# Nanobody replacements against a bacterial thioredoxin domain-containing protein

Target, a bacterial thioredoxin domain-containing protein: MFEGFKEVTDKDFYKAVMMNPKPSVVVFTDPNNPANEQIKPILEKYQKLYGDKIDFFYMDVTKNTSFEDFGIFNFPAILYFRDTMELDRHDFIPTEEMVEQAIKRLLRMV

Starting nanobody, numbered sequentially along the chain: QVQLQESGGGLVQPGGSLRLSCAASGTDLSEGLVGWYRQAPGKERELVASIRRKGIAYYAESVEGRFTISRDNVKNTLYLQMNSLKPEDTAMYYCRDFRGRSWGQGTQVTVSS

Co-folded model of the target and the binder:
């Protein structure tokens, strides 16, 4: 799906993401959505750069319902979590600059 | 506009109980993840309890067995029943609808030894 990302499902999302002491990035998408190819290179770049400081996850929205709890209606969607808080979201195709800004905020670099 | 109004806080002795309420308008608390956060002075805010659309509840380890989250869909109100309170539960408590980004003003809980 996304190289280096861990899959989360309804069974483990809350523990893996909401209770994670590390910041995390979660992609909610249908694996067959062709729009995934537009975000994949950007997100995999940042996984390689910061994967030791940020956990990167994806959720298959065709098999899970946890995304409904966050009011997500457009896919792919990227949500950014730190300390049980959503800091940012992109429920549209973001530019690389938008992703970088969200990542820097997760890491307290801005 | 979503509005969340917390109430029910106060001063209580260790071992005591309080019930917090969060009245909501502009949002239907039954349609998403809702919950309670707390923030003690000088500390980061932490999730205390949440309840999913389907009614499955989560509790932070520090409160499990002592706190109970519930939701009244008719009154559109979220509750936190807090039993066996400890001084470390002293904090400002906030309710939240996870579909939005708004916070209420909070309600103070103080547990004095």
């Amino acid at each position: 799906m996304f190289e280096g990302f861990k899959e989360v499902t309804d069974k483990d999302f809350y523990k893996a993401v909401m209770m994670n002491p590390k910041p995390s990035v979660v992609v909610f998408t249908d694996p067959n959505n062709p729009a995934n190819e537009q975000i994949k290179p950007i997100l995999e770049k940042y996984q390689k750069l910061y994967g030791d400081k940020i956990d990167f996850f994806y959720m298959d929205v065709t098999k899970n319902t946890s995304f409904e709890d966050f009011g997500i209606f457009n896919f792919p969607a990227i949500l950014y979590f730190r300390d049980t808080m959503e800091l940012d979201r992109h429920d549209f195709i973001p530019t690389e600059e938008m992703v970088e800004q969200a990542i820097k905020r997760l890491l307290r670099m801005v | 506009q979503v509005q969340l109004q917390e109430s029910g806080g106060g001063l209580v002795q260790p071992g005591g109980s309080l019930r917090l309420s969060c009245a909501a308008s502009g949002t239907d608390l039954s349609e998403g993840l809702v919950g309670w956060y707390r923030q003690a002075p000088g500390k980061e805010r932490e999730l205390v309890a949440s309840i999913r659309r389907k009614g499955i509840a989560y509790y932070a380890e520090s409160v499990e067995g002592r706190f109970t989250i519930s939701r009244d869909n008719v009154k559109n109100t979220l509750y936190l029943q807090m039993n066996s309170l400890k001084p470390e539960d002293t904090a400002m408590y906030y309710c939240r609808d996870f579909r939005g980004r708004s916070w209420g003003q909070g309600t103070q809980v103080t547990v004095s030894s």

All structures and binding outcomes here are computational predictions, and none has been measured.

## L33M

Given L33M in CDR1, the variant is expected to far surpass the starting design in binding the target. The starting nanobody has no reliable placement, whereas M33 rests against target Y14, D69 and F70, all in helices, and forms a backbone-to-backbone hydrogen bond with D69. Methionine is hydrophobic like leucine, but its unbranched, flexible chain may fit these aromatic rings more easily. L33M is carried forward.

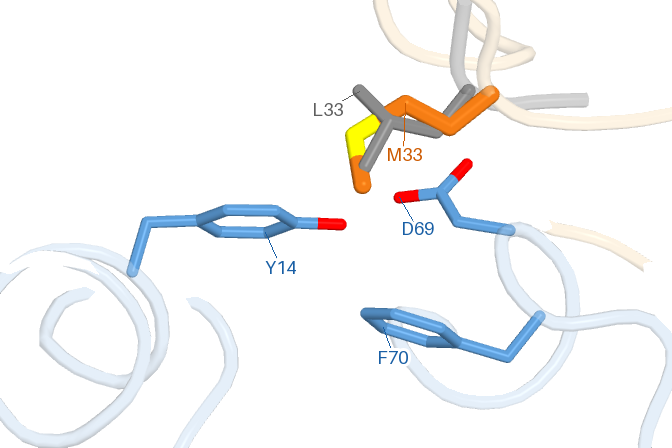
L33M with target Y14, D69 and F70, showing the old side chain in gray, the new one in orange and target residues in blue. Throughout, dashed lines are the polar contacts of just the one model drawn; some don't hold up in repeat predictions, and the text doesn't count them.

## Y58D

For the Y58D variant, the interface is predicted to bind better than that of the best design so far. In CDR2, Y58 lies against target M19, which the shorter aspartate only grazes. Binder R52 also gives up a hydrogen bond to target S66, along with its packing and salt bridge with D69. These losses do not explain the gain, though a small polar residue may suit this position better than a ring. Y58D is kept.

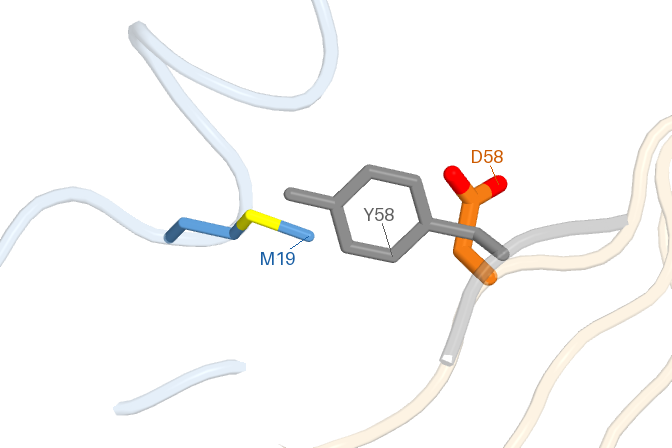
Y58D with target M19.

## D58F

When you put D58F into the binder, predicted affinity falls. Where aspartate brushes target M19, phenylalanine packs against Y14, and binder R52 recovers its packing and salt bridge with target D69. More contact therefore need not mean a better design. Both aromatic residues trail aspartate here, which suggests a preference for less bulk or for negative charge. D58 stays.

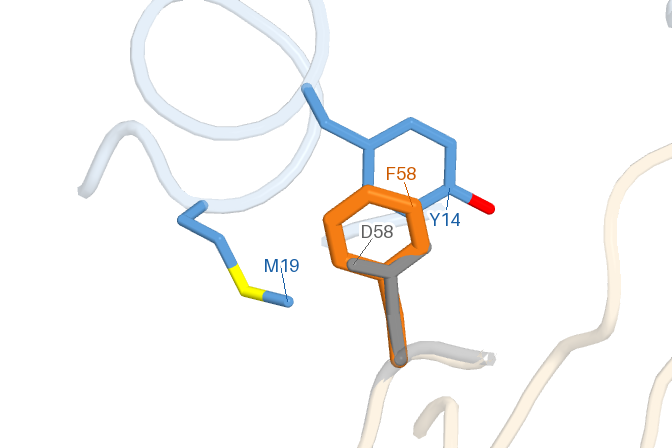
D58F with target Y14 and M19.

## M33L

One would expect the M33L variant to bind much more weakly than the best design so far. With D58 present, leucine does have a modelled pose: it keeps methionine's contacts with target Y14, D69 and F70 and adds a backbone hydrogen bond to D69. The contacts do not account for the drop, but methionine has now outperformed leucine in both backgrounds, and it is retained.

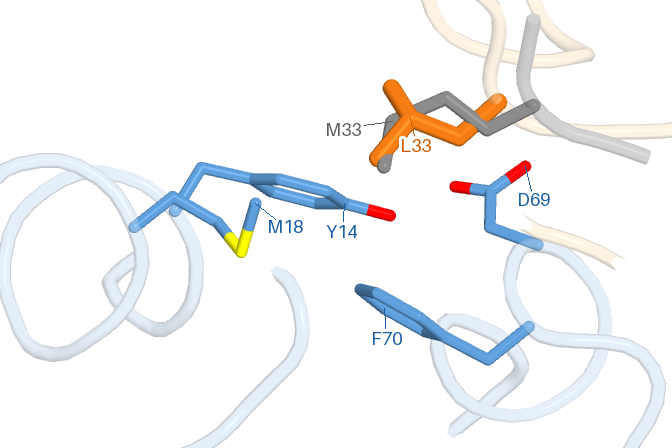
M33L with target Y14, M18, D69 and F70.

## M33E and K54S

Given M33E in CDR1 and K54S in CDR2, the variant is expected to fall far short of the best design so far in binding. It cannot be placed on the target with confidence. Glutamate would bring negative charge next to target D69 and the rings that M33 covers, while serine may be too short to preserve K54's hydrogen bond to target T65. Either could be responsible, and neither is kept.

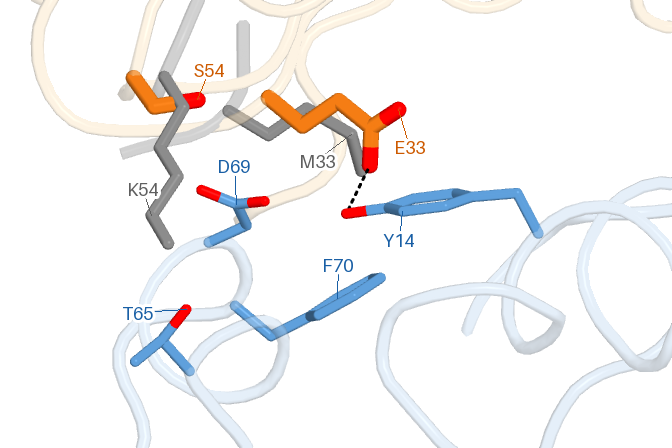
M33E and K54S with target Y14, T65, D69 and F70.

## R99N

For the R99N variant, the interface is predicted to bind far worse. R99, in CDR3, lies across target F70 and G71, where a helix gives way to a loop. With asparagine, no dependable pose emerges, perhaps because the shorter side chain cannot cover that surface. The replacement is dropped.

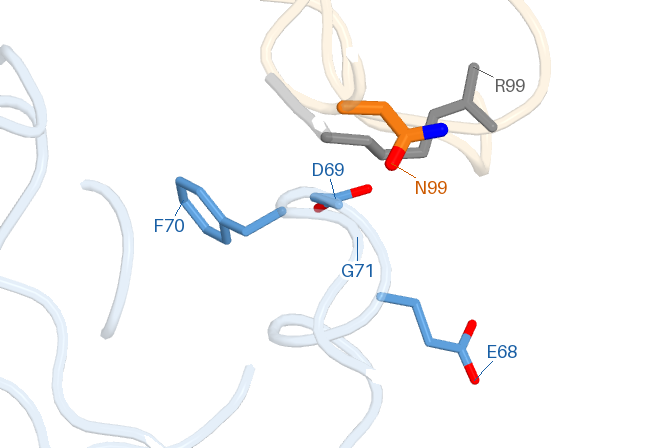
R99N with target E68, D69, F70 and G71.

## M33N

When you put M33N into the binder, predicted affinity falls sharply and the pose becomes uncertain. Asparagine is short and polar, probably a poor substitute for methionine against target Y14 and F70. It carries no charge, so avoiding repulsion from target D69 does not appear to be enough. M33 stays.

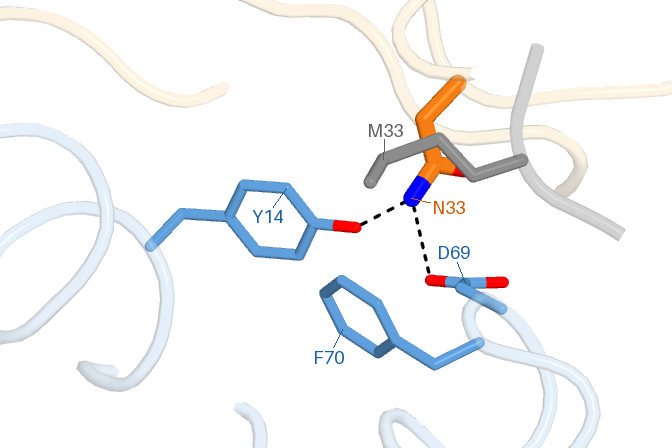
M33N with target Y14, D69 and F70.

## G32L

One would expect the G32L variant to bind far more weakly than the best design so far. G32, in CDR1, only skims target E68 and D69, yet leucine leaves the nanobody without a settled position. A bulky hydrophobic group may crowd these acidic residues, or the loop may need glycine's backbone freedom to present M33. Glycine is retained.

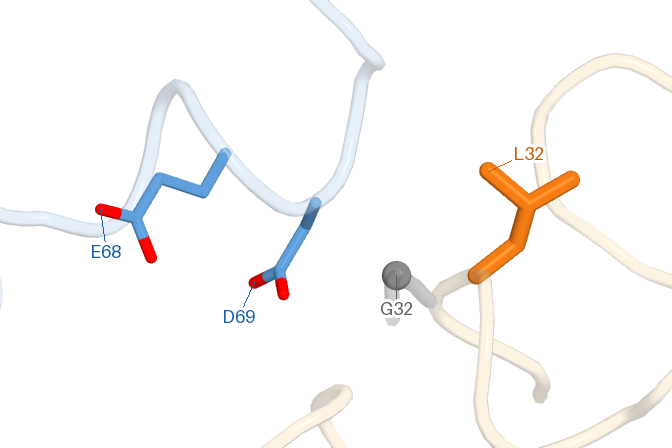
G32L with target E68 and D69.

## F98L

Given F98L in CDR3, the variant is expected to bind far less well than the best design so far. F98 packs against target F70, and its backbone hydrogen-bonds to R89 on a target strand. The leucine variant has no trustworthy pose. Since leucine is also hydrophobic, the size or flat face of the ring probably matters. F98 stays.

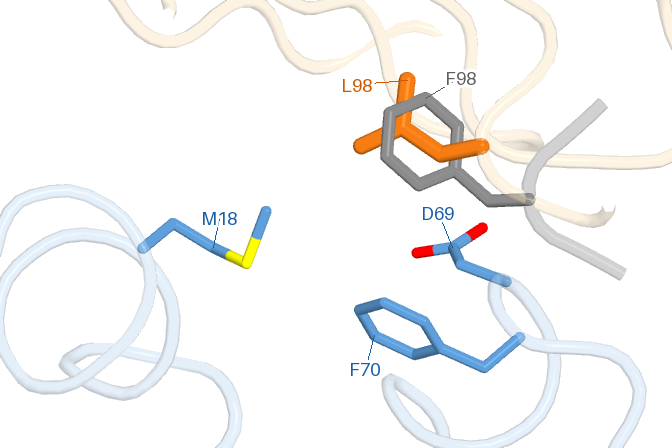
F98L with target M18, D69 and F70.

## R99G

For the R99G variant, the interface is predicted to bind much worse, and no convincing placement remains. Glycine removes the side chain that covers target F70 and G71 and may loosen CDR3. Together with R99N, this suggests that the position needs a substantial side chain. R99G is set aside.

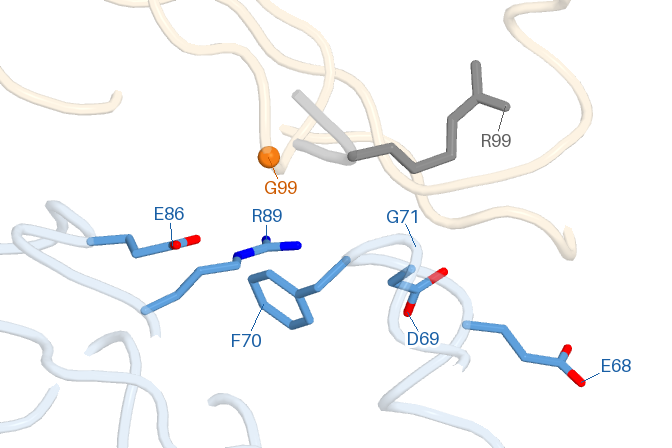
R99G laid onto the earlier design's pose, with target E68, D69, F70, G71, E86 and R89.

## R52G and R99Y

When you put R52G and R99Y into the binder, predicted affinity falls steeply. Glycine removes the CDR2 side chain that leans on target Y14, while tyrosine replaces the arginine over F70 and G71. The variant has no reliable pose, and the loss cannot be assigned to either replacement alone. The pair is not kept.

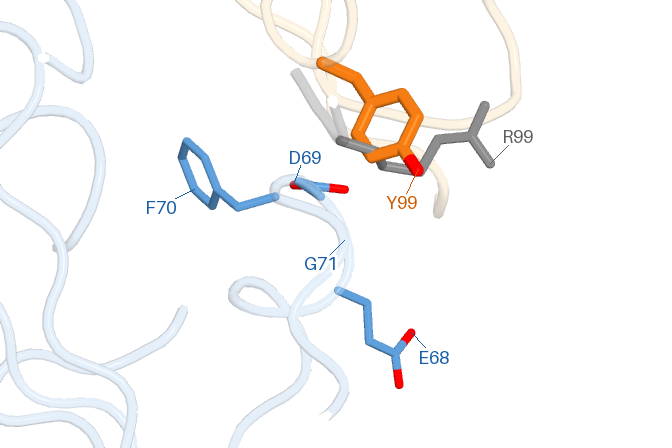
R99Y with target E68, D69, F70 and G71.

## R52Y

One would expect the R52Y variant to bind much more weakly than the best design so far. R52 packs against target Y14, but with tyrosine the binding position is unresolved. Arginine's flexible reach, or its positive charge near an acidic surface, may be something a neutral ring cannot supply. R52 stays.

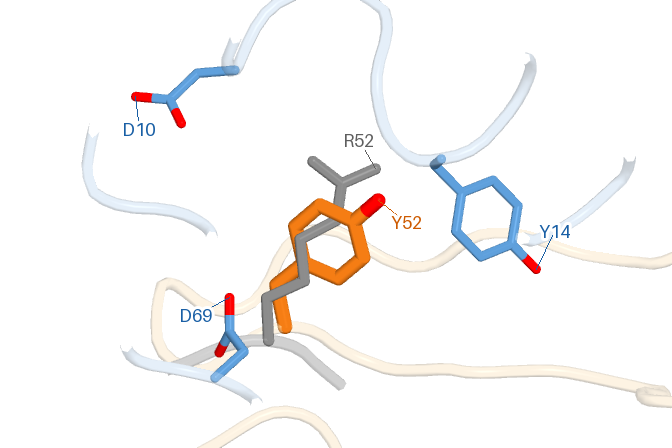
R52Y with target D10, Y14 and D69.

## K54F

Given K54F, the variant is expected to fall well short of the best design so far in binding, by a large margin. K54 hydrogen-bonds to target T65, which phenylalanine's side chain cannot do, and the variant finds no secure pose. This part of the target helix, close to E68 and D69, seems to suit a long, positively charged donor. Lysine is retained.

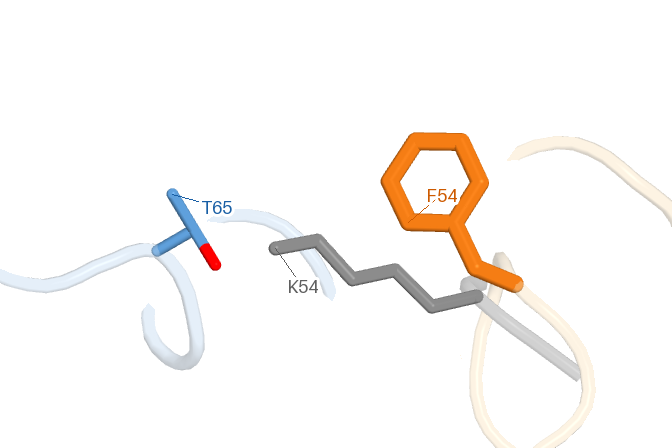
K54F with target T65.

## I56V and R99Y

For the variant with I56V and R99Y, the interface is predicted to bind better than that of the best design so far. Position 56, in CDR2, makes no lasting target contact as either isoleucine or valine. Where R99 packs against target F70 and G71, Y99 covers G71 and F73 and forms a backbone-to-backbone hydrogen bond with D69. Binder M33 gains a further backbone hydrogen bond to D69, while framework L47 loses its backbone hydrogen bond to target T84.

A flat ring plausibly suits a glycine and a neighboring phenylalanine, although without separate variants neither replacement can take the credit. Tyrosine is evidently acceptable at 99 in this setting, which casts suspicion on R52G in the earlier pair. I56V and R99Y are both carried forward.

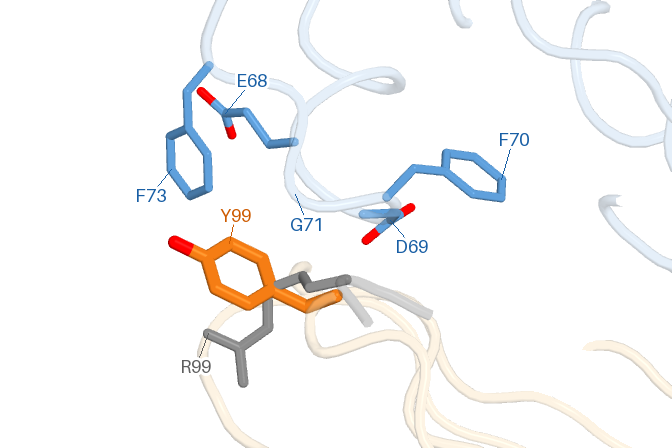
R99Y with target E68, D69, F70, G71 and F73.

## F98N and Y99W

When you put F98N and Y99W into the binder, predicted affinity falls sharply and the pose is no longer dependable. In the best design so far, F98 packs against target M18 and F70, and Y99 against G71 and F73. Asparagine removes a hydrophobic ring, while tryptophan may be too large for its site. Their effects cannot be separated, and both are discarded.

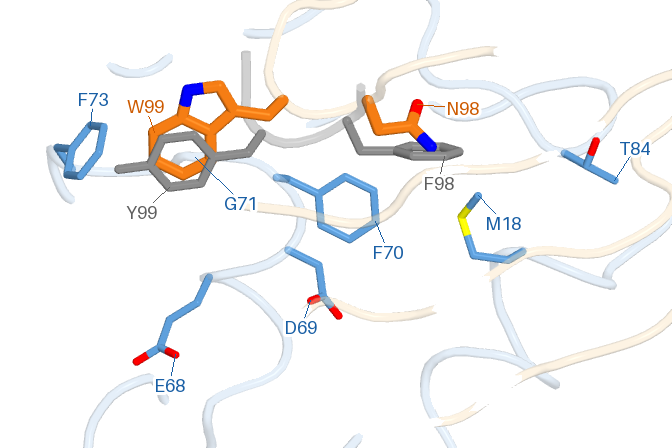
F98N and Y99W with target M18, E68, D69, F70, G71, F73 and T84.

## F98K

One would expect the F98K variant to bind far more weakly than the best design so far. Lysine would put a charge where F98 meets the nonpolar side chains of target M18 and F70, and no credible pose results. As with F98L, losing the ring is a likely cause. F98 stays.

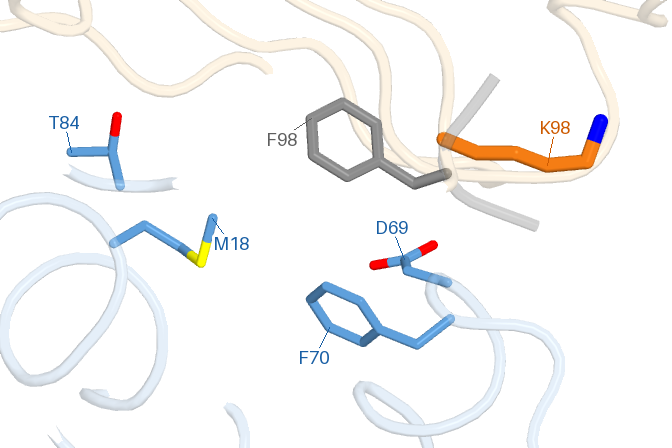
F98K with target M18, D69, F70 and T84.

## D58F with V56 and Y99 present

Given D58F in this background, the variant is expected to fall far short of the best design so far in binding. D58 has no persistent target contact, whereas F58 packs against target Y14 and M19. The added packing does not explain the loss, but the direction matches the earlier D58F variant, and a ring may disturb how neighboring residues sit. Aspartate is retained.

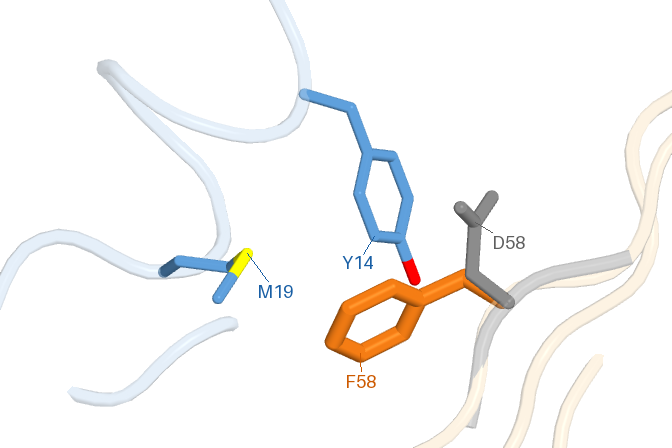
D58F with target Y14 and M19.

## The resulting design and what the target favors

The best design overall carries L33M, I56V, Y58D and R99Y. It has a confidently modelled interface and is predicted to bind far better than the starting nanobody.

Final sequence: QVQLQESGGGLVQPGGSLRLSCAASGTDLSEGMVGWYRQAPGKERELVASIRRKGVADYAESVEGRFTISRDNVKNTLYLQMNSLKPEDTAMYYCRDFYGRSWGQGTQVTVSS

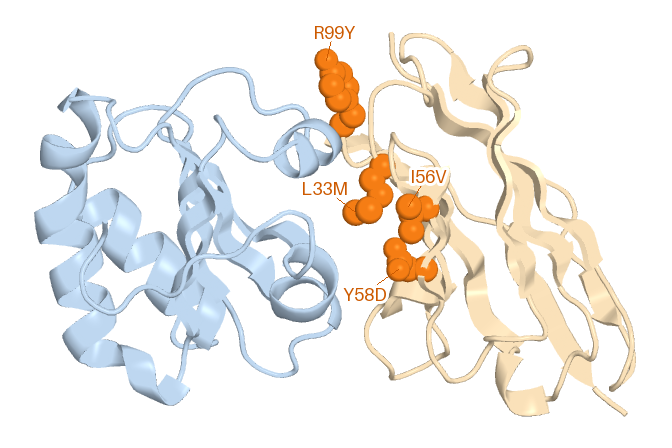
The whole final complex, with the target in pale blue, the binder in pale orange and side chains that differ from the start as orange spheres.

The predictions favor a binder centered on target Y14, M18 and the stretch from D69 to F73. They call for methionine at binder position 33, against Y14, D69 and F70, and phenylalanine at 98, against M18 and F70. Position 99 appears to need a large side chain: arginine supports the pose, and tyrosine, together with V56, gives the best result. The backbones of both 33 and 99 hydrogen-bond to target D69.

In CDR2, the predictions favor long basic residues, with R52 against target Y14 and K54 reaching T65. Binder R53 forms a salt bridge with target E68, though it is never varied. Also untested are the framework contacts, Y37, L47 and W103 against target T84 and M85, and the salt bridges from binder E44 to target R108 and binder R101 to target E86. Those last two binder residues also lie near like charges, target D83 and R89 respectively.

The predictions argue against bulk at binder position 32, leucine or polar residues at 33, losing the ring at 98, and small residues at 99. They also disfavor the aromatic residues tried at 52, 54 and 58. At 58, an aspartate that makes little or no contact with the target is preferred to rings that pack against it.